The target is Ribonuclease VapC.

Target sequence: MSYLIDTNVLSELRRRSPDPGVAAWFAQRPATTLYVSVLTLGEIRKGIEGVTDDRRRQALLDWLETDLPAFFTGRVLPIDRAVADRWGRLVAAAGRPLPAIESLLAATALTHDLVLVTRNSKDFAGLPVVTLNPWST

Starting nanobody (numbered sequentially along the chain): QVQLVESGGGLVQAGGSLRLSCAASGSVSSIDAMGWYRQAPGKQRDFLAVITSGGTTNYADSVKGRFTISRDNAKNTAYLQMNSLKVEDTAVYYCAAYGFGPVFSRYWGQGTQVTVSS

This is the structural model for those sequences.
């Protein structure tokens, strides 16, 4: 079983005292089963651009540019042709507008047979993606 | 909890080769990825290469083809083979290790000087 980790999970695991359920879930998983999307890296970059405190900004840049690429070496998933094709099918089948980032994450998870690990499972309700909320376990 | 000790640095002529080693000790069972970085005087620390416990690698474009990272999981040691060295490779070379546990952990070595003379 392999997992696509979203921004909220990564941010929690960076904290000094993360939620015990999240930390326990993460500790029980082999590194080789954990994936992130390039979109998640982009979301982190977007958040950093809004940080005005220089020390905090530099710590987040080090995390984004050094730590995350090292931890997820070989496991950062692109939005490639296969994902984009799955995304187009997903959006057409939904019959309603879907938020772009969430639907692309769902398409990524579907393309690679991953469980999407997120705090916000309700954002994916009605989509054929399997979700897991480690705060609820 | 994890200590990293680099070795193998020194003075070498342009075109030459060096092999750096980074031995990890302490709570080494939690280490997954090990990597190499360098910092020239007055510059930021630059990524060079990383290798996972499973053998997956990634290289900076600037060293691809000249540098090879490897590791011996039984010895908890990573190696950087540096070939075709150039004067611009002169820097302090740092080992890093990345651990899995309930949280992410990153460790640095003390650094080893590499000087490439023309």

All structures and binding outcomes here are computational predictions, and none has been measured.

The first candidate, Val103Ser, produces no net change in predicted binding when introduced into the parent, meaning the best design so far. The CDR3 valine rests against target Pro18, whereas serine only grazes target Leu13. That hydrophobic contact with Pro18 seems dispensable, and the starting nanobody remains the parent.

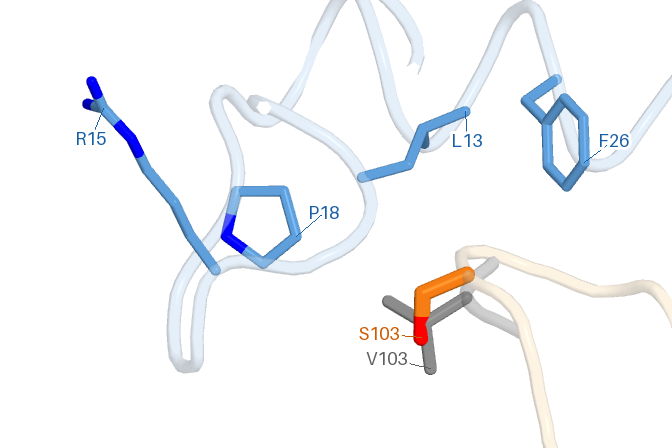
Val103Ser near target Leu13, Pro18 and Phe26, with the old side chain gray, the new one orange and target residues blue. In every panel, a dashed line is a polar contact in that particular model; the text goes by what most predictions agree on, which may be fewer bonds.

With Phe100Asp/Gly101Leu/Ser105Asp, predicted binding heads sharply downward. In the parent's CDR3, Phe100 lies against target Phe26, Ala31, Leu34 and Phe71, while Gly101 and Ser105 touch the target only lightly. The candidate has no reliable pose, so its new contacts are unknown. Putting a carboxylate into that oily patch is a plausible cost, though the other substitutions could also matter.

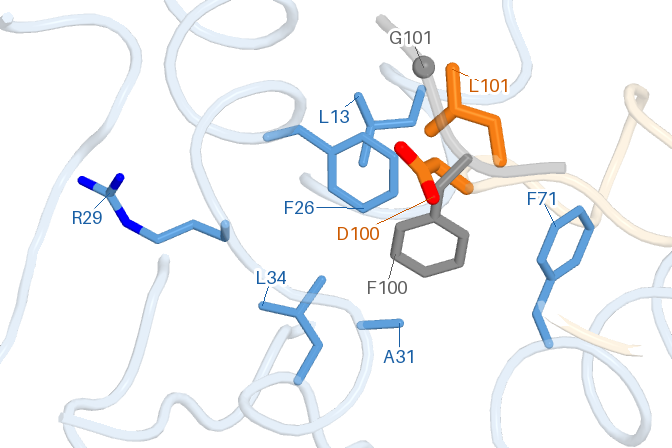
Phe100Asp and Gly101Leu overlaid on the parent's pose, near target Phe26, Ala31, Leu34 and Phe71.

Phe100Ile/Pro102Ala/Val103Leu leaves the binder's predicted hold much looser than the parent's, with no dependable placement on the target. All these CDR3 side chains stay hydrophobic, so greasiness alone appears insufficient. Isoleucine lacks the flat ring that Phe100 offers target Phe26 and Phe71. Pro102 only skims the target, but replacing it may free a loop that needs to keep its shape.

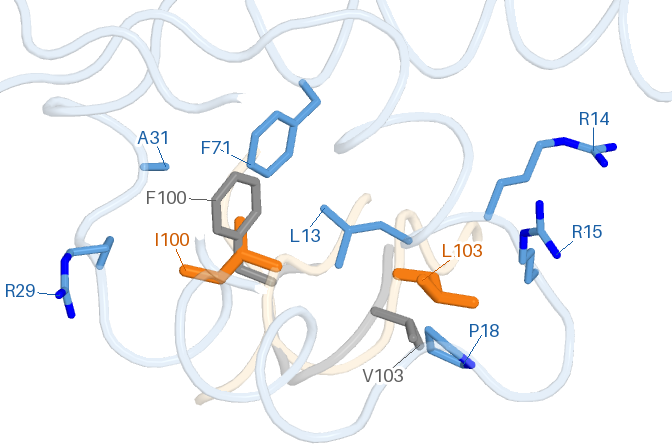
Phe100Ile and Val103Leu with target Leu13, Pro18, Ala31 and Phe71.

Introduced into the parent, Thr56Ser/Tyr98Arg produces a large loss in predicted binding. CDR3 Tyr98 covers target Asp67, Ala70 and Phe71, while CDR2 Thr56 just reaches target Thr73 and Gly74. Arginine might look like a partner for Asp67, but no trustworthy pose emerges to support that. Losing the aromatic ring is a reasonable suspect, although its effect is not separated from that of Thr56Ser.

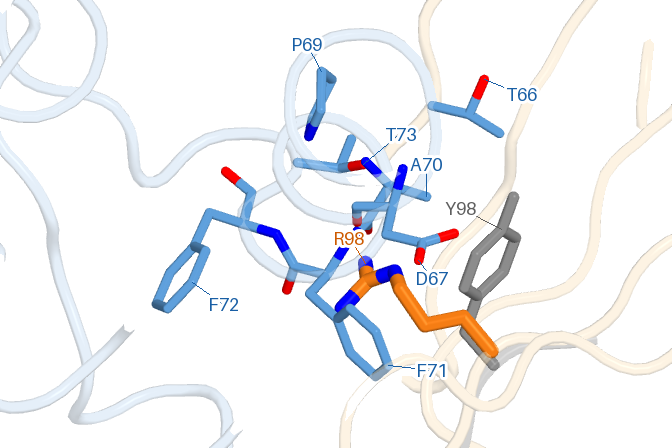
Tyr98Arg overlaid on the parent's pose, beside target Asp67, Ala70 and Phe71.

For Val50Trp/Ser105Asp, the predicted direction is steeply down, and the complex cannot be modelled with confidence. CDR2 Val50 sits against target Thr73, where tryptophan may be too bulky. Meanwhile, Ser105Asp adds a negative charge at a position that brushes target Phe71. It also appeared in an earlier candidate that fell heavily, so the tryptophan cannot take the blame alone.

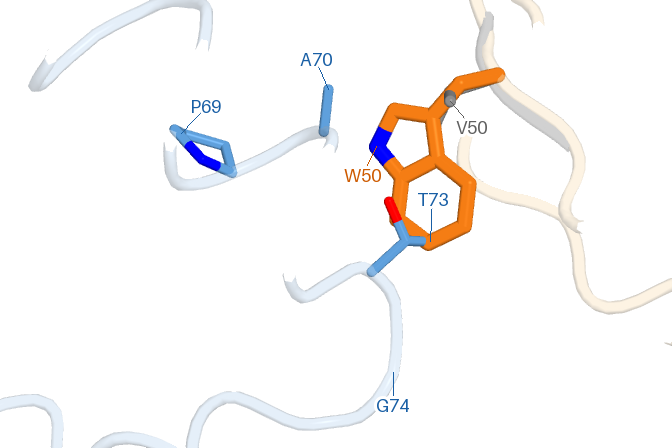
Val50Trp overlaid on the parent's pose, near target Pro69, Ala70 and Thr73.

Thr57Gly leaves the modelled grip far weaker than the parent's. This CDR2 threonine has no consistent contact with the target, yet the candidate loses any convincing pose, so contacts do not explain the result. One possibility is that swapping a beta-branched residue for flexible glycine unsettles the nanobody's own backbone.

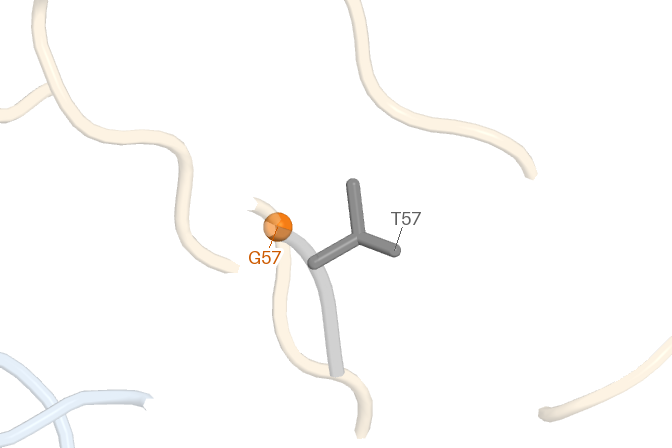
Thr57Gly in the binder, with no target residue close enough to be drawn.

Placed in the parent, Gly101Tyr produces a large drop in predicted binding. The CDR3 glycine makes glancing contact with target Phe26 and Ala27, and the tyrosine version finds no reliable pose. Since this is a lone substitution, the cost belongs to it. A broad, rigid ring may fit poorly against this target helix.

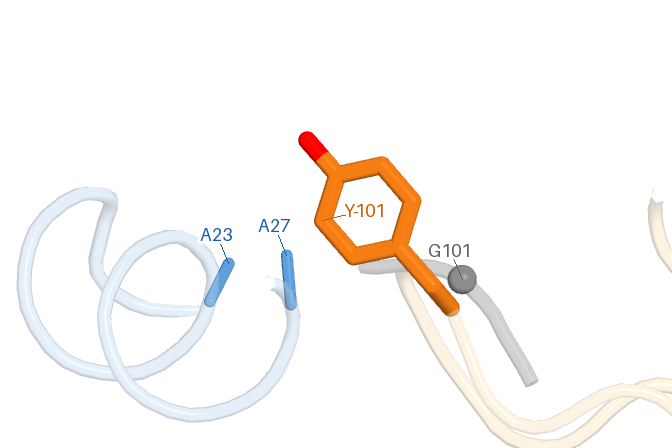
Gly101Tyr beside target Ala23 and Ala27.

Ala33Val/Tyr98Leu/Arg106Phe sends predicted binding sharply downward, again without a credible pose. In the parent, CDR3 Arg106 forms salt bridges with target Asp62 and Asp67, which phenylalanine cannot do. The candidate also removes the Tyr98 ring and enlarges CDR1 Ala33 next to target Ala70. The lost charge pairing is an obvious concern, but all these changes could contribute.

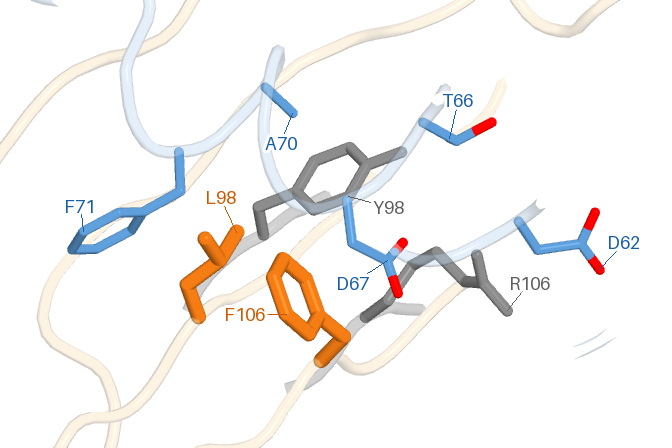
Arg106Phe and Tyr98Leu with target Asp62, Asp67, Ala70 and Phe71.

Gly101Arg/Arg106Lys leaves the predicted hold tighter than the parent's. Lys106 keeps the salt bridges to target Asp62 and Asp67, and Arg101 now leans on target Ala27. Nearby, binder Val103 moves from target Pro18 to Leu13 and Phe26, while binder Phe104 trades target Phe26 for Leu68.

A flexible arginine may find a fit at position 101 that tyrosine could not, and lysine appears to supply the charge needed at 106. Neither is tested alone, so the credit is shared. This candidate becomes the parent.

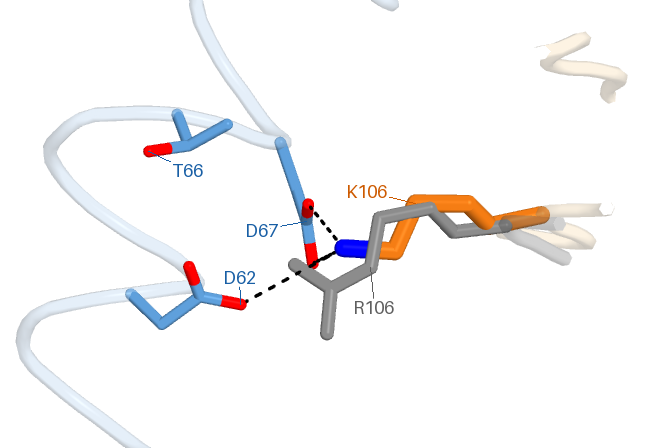
Arg106Lys with target Asp62, Thr66 and Asp67.

Introduced into this new parent, Phe100Trp/Ser105Arg produces a loss in predicted binding. Trp100 retains target Phe26, Ala31 and Phe71 but exchanges Phe72 for Arg29, and Arg105 makes no steady contact. Binder Val103 slips from target Phe26 back toward Pro18, and binder Phe104 loses target Leu68. The substitutions seem to undo part of the recent repacking, perhaps because the larger ring displaces the loop.

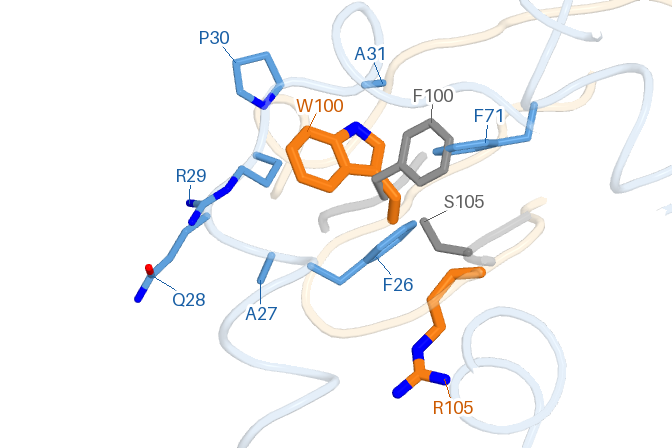
Phe100Trp and Ser105Arg near target Phe26, Arg29, Ala31 and Phe71.

With Thr57Ser/Phe100Ser/Ser105Gly, the predicted trend is strongly downward, and no pose is dependable. Serine cannot fill the space binder Phe100 occupies among target Phe26, Ala31, Phe71 and Phe72. The other substitutions trim residues that lightly touch target Thr73 and Phe71. Every candidate replacing Phe100 has fared worse, which suggests the ring matters, though each carried additional changes.

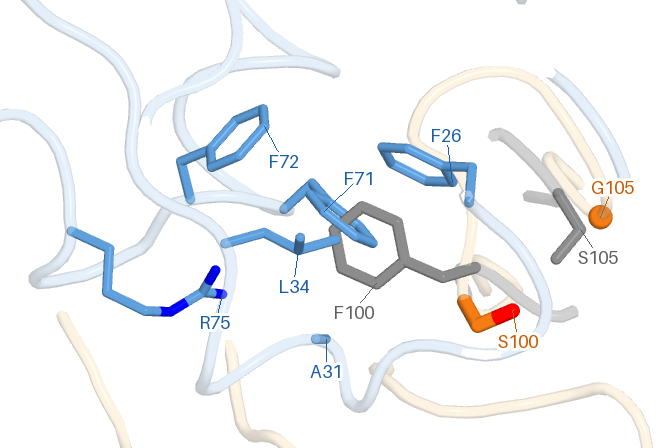
Phe100Ser and Ser105Gly with target Phe26, Ala31, Phe71 and Phe72.

Asn58Gln/Tyr98Leu leaves the computed hold looser than the parent's. Tyr98 presses on target Ala70 and Phe71, whereas leucine only brushes those residues and Asp67. In CDR2, Gln58 reaches target Pro69 and Ala70 as well as Thr73, but all of these contacts are faint. The likely reading is that extra light touches do not replace a well-seated ring.

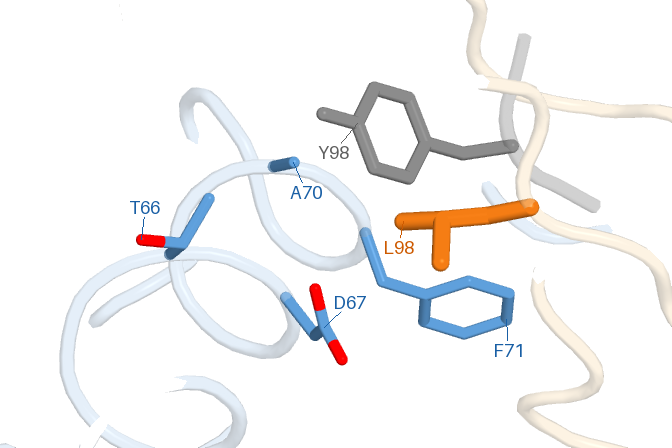
Tyr98Leu beside target Thr66, Asp67, Ala70 and Phe71.

Added to the parent, Val50Ile produces a gain in predicted binding. The CDR2 side chain shifts its contact from target Thr73 to Ala70. Binder Thr56 loses its packing on target Thr73, and binder Lys106 its packing on target Asp67, though the salt bridges remain. A modest hydrophobic extension apparently suits the small, nonpolar alanine, where the much larger tryptophan may have overshot. Ile50 is carried forward.

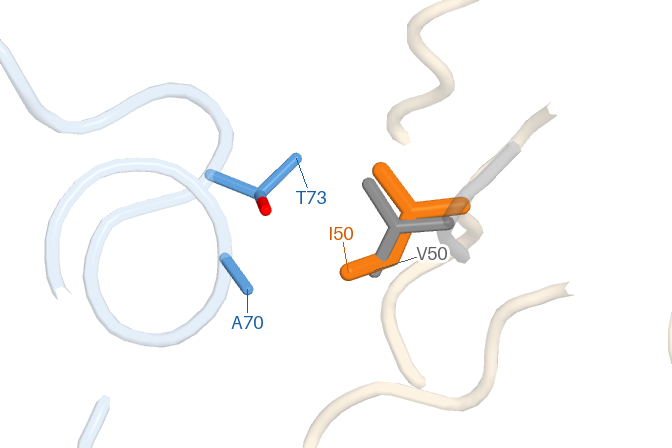
Val50Ile with target Ala70 and Thr73.

For Thr56Asn, predicted binding moves a long way down. The parent's CDR2 threonine only skims target Thr73 and Gly74, yet the asparagine version has no reliable pose. Such slight contacts do not account for so large a change, and the cause remains unclear.

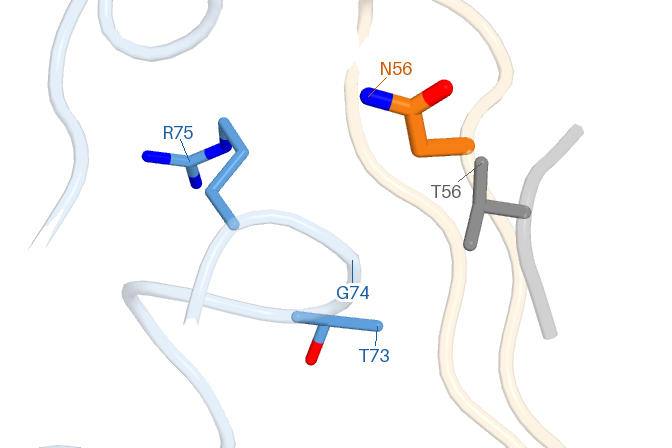
Thr56Asn near target Thr73, Gly74 and Arg75.

Thr56Gly/Asn58Asp leaves the predicted grip much looser than the parent's, with no well-supported pose. Glycine removes the light touch on target Thr73 and Gly74, and aspartate adds a charge at a CDR2 position with no consistent target contact. The contacts offer little explanation, and this pair does not reveal which substitution is responsible.

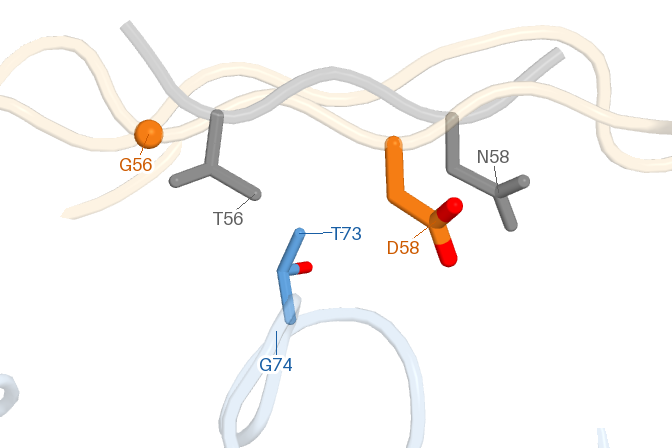
Thr56Gly and Asn58Asp near target Thr73 and Gly74.

Introduced into the parent, Phe104Tyr/Ser105Thr produces a large loss in predicted binding, and the complex becomes uncertain. CDR3 Phe104 nestles among target Leu10, Leu13, Phe71 and Phe72. Tyrosine would bring a hydroxyl into that hydrophobic pocket, which is costly without a hydrogen-bond partner. Threonine also adds branching at the next binder position, close to target Phe71, so the hydroxyl explanation remains an inference.

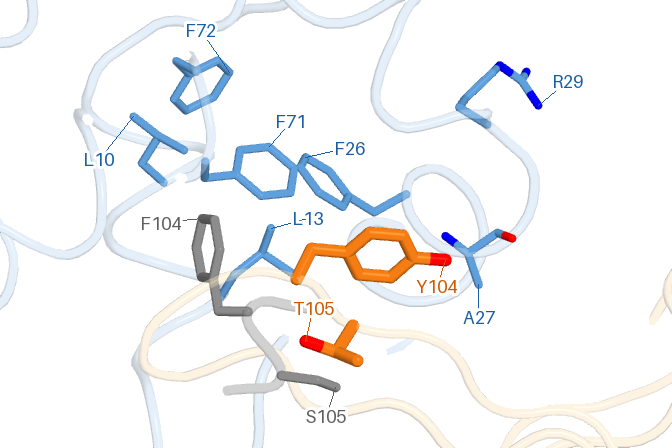
Phe104Tyr and Ser105Thr with target Leu10, Leu13, Phe71 and Phe72.

With Ser53Arg/Thr56Gly/Val103Ser, predicted binding heads sharply upward. Neither Arg53 nor Gly56 in CDR2 contacts the target steadily, and Ser103 keeps target Leu13 while giving up Phe26. The larger change is a shift in the whole pose. Framework Tyr37 leaves target Thr66 to pack against and hydrogen-bond with Asp62, and framework Phe47 takes over at Thr66. CDR1 Asp32 loses its contact with target Ala31 and its salt bridge to Arg75.

The gain probably comes from this reseating, but no single substitution can claim it. Val103Ser alone was neutral in the starting design, and Thr56Gly was part of a heavy loss alongside Asn58Asp, so context seems to matter. All three substitutions are kept.

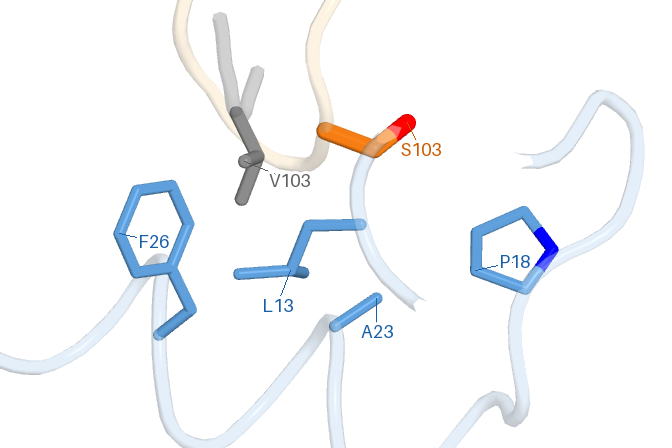
Val103Ser with target Leu13, Pro18, Ala23 and Phe26.

That candidate is the best overall, with a confidently modelled interface and far better predicted binding than the start. It carries Val50Ile/Ser53Arg/Thr56Gly/Gly101Arg/Val103Ser/Arg106Lys.

Final sequence: QVQLVESGGGLVQAGGSLRLSCAASGSVSSIDAMGWYRQAPGKQRDFLAIITRGGGTNYADSVKGRFTISRDNAKNTAYLQMNSLKVEDTAVYYCAAYGFRPSFSKYWGQGTQVTVSS

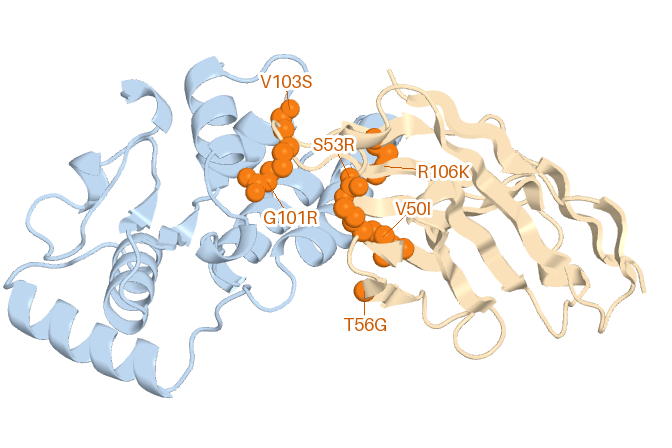
The whole final complex, with the target pale blue, the binder pale orange and side chains that differ from the start as orange spheres.

The predictions favor a binder whose CDR3 lays aromatic rings on the target's hydrophobic helical surface. In the final model, binder Phe104 packs among target Leu13, Phe26, Trp63, Asp67, Leu68 and Phe71, and forms a backbone hydrogen bond with Leu13. Binder Phe100 covers target Asp67, Ala70 and Phe71, while binder Tyr98 lies on target Thr66 and Asp67.

Around those rings, the favored pattern includes a positive side chain at binder position 106 to pair with target Asp62 and Asp67. Arginine at 101 packs on target Phe26 and Phe71 and hydrogen-bonds to the backbone of Phe26 and Arg29. Binder Pro102 rests on target Ala23, and a small serine suffices at 103 beside target Leu13. Outside CDR3, framework Tyr37 and Phe47 engage target Asp62 and Thr66, and isoleucine was preferred to valine at binder position 50 before the pose shifted.

The clearest things to avoid in the binder, each predicted to be costly on its own, are Gly101Tyr, Thr57Gly and Thr56Asn. On the less direct evidence of combined substitutions, the predictions also disfavor replacing the rings at 98, 100 or 104, removing the charge at 106, placing tryptophan at 50 or putting aspartate at 105.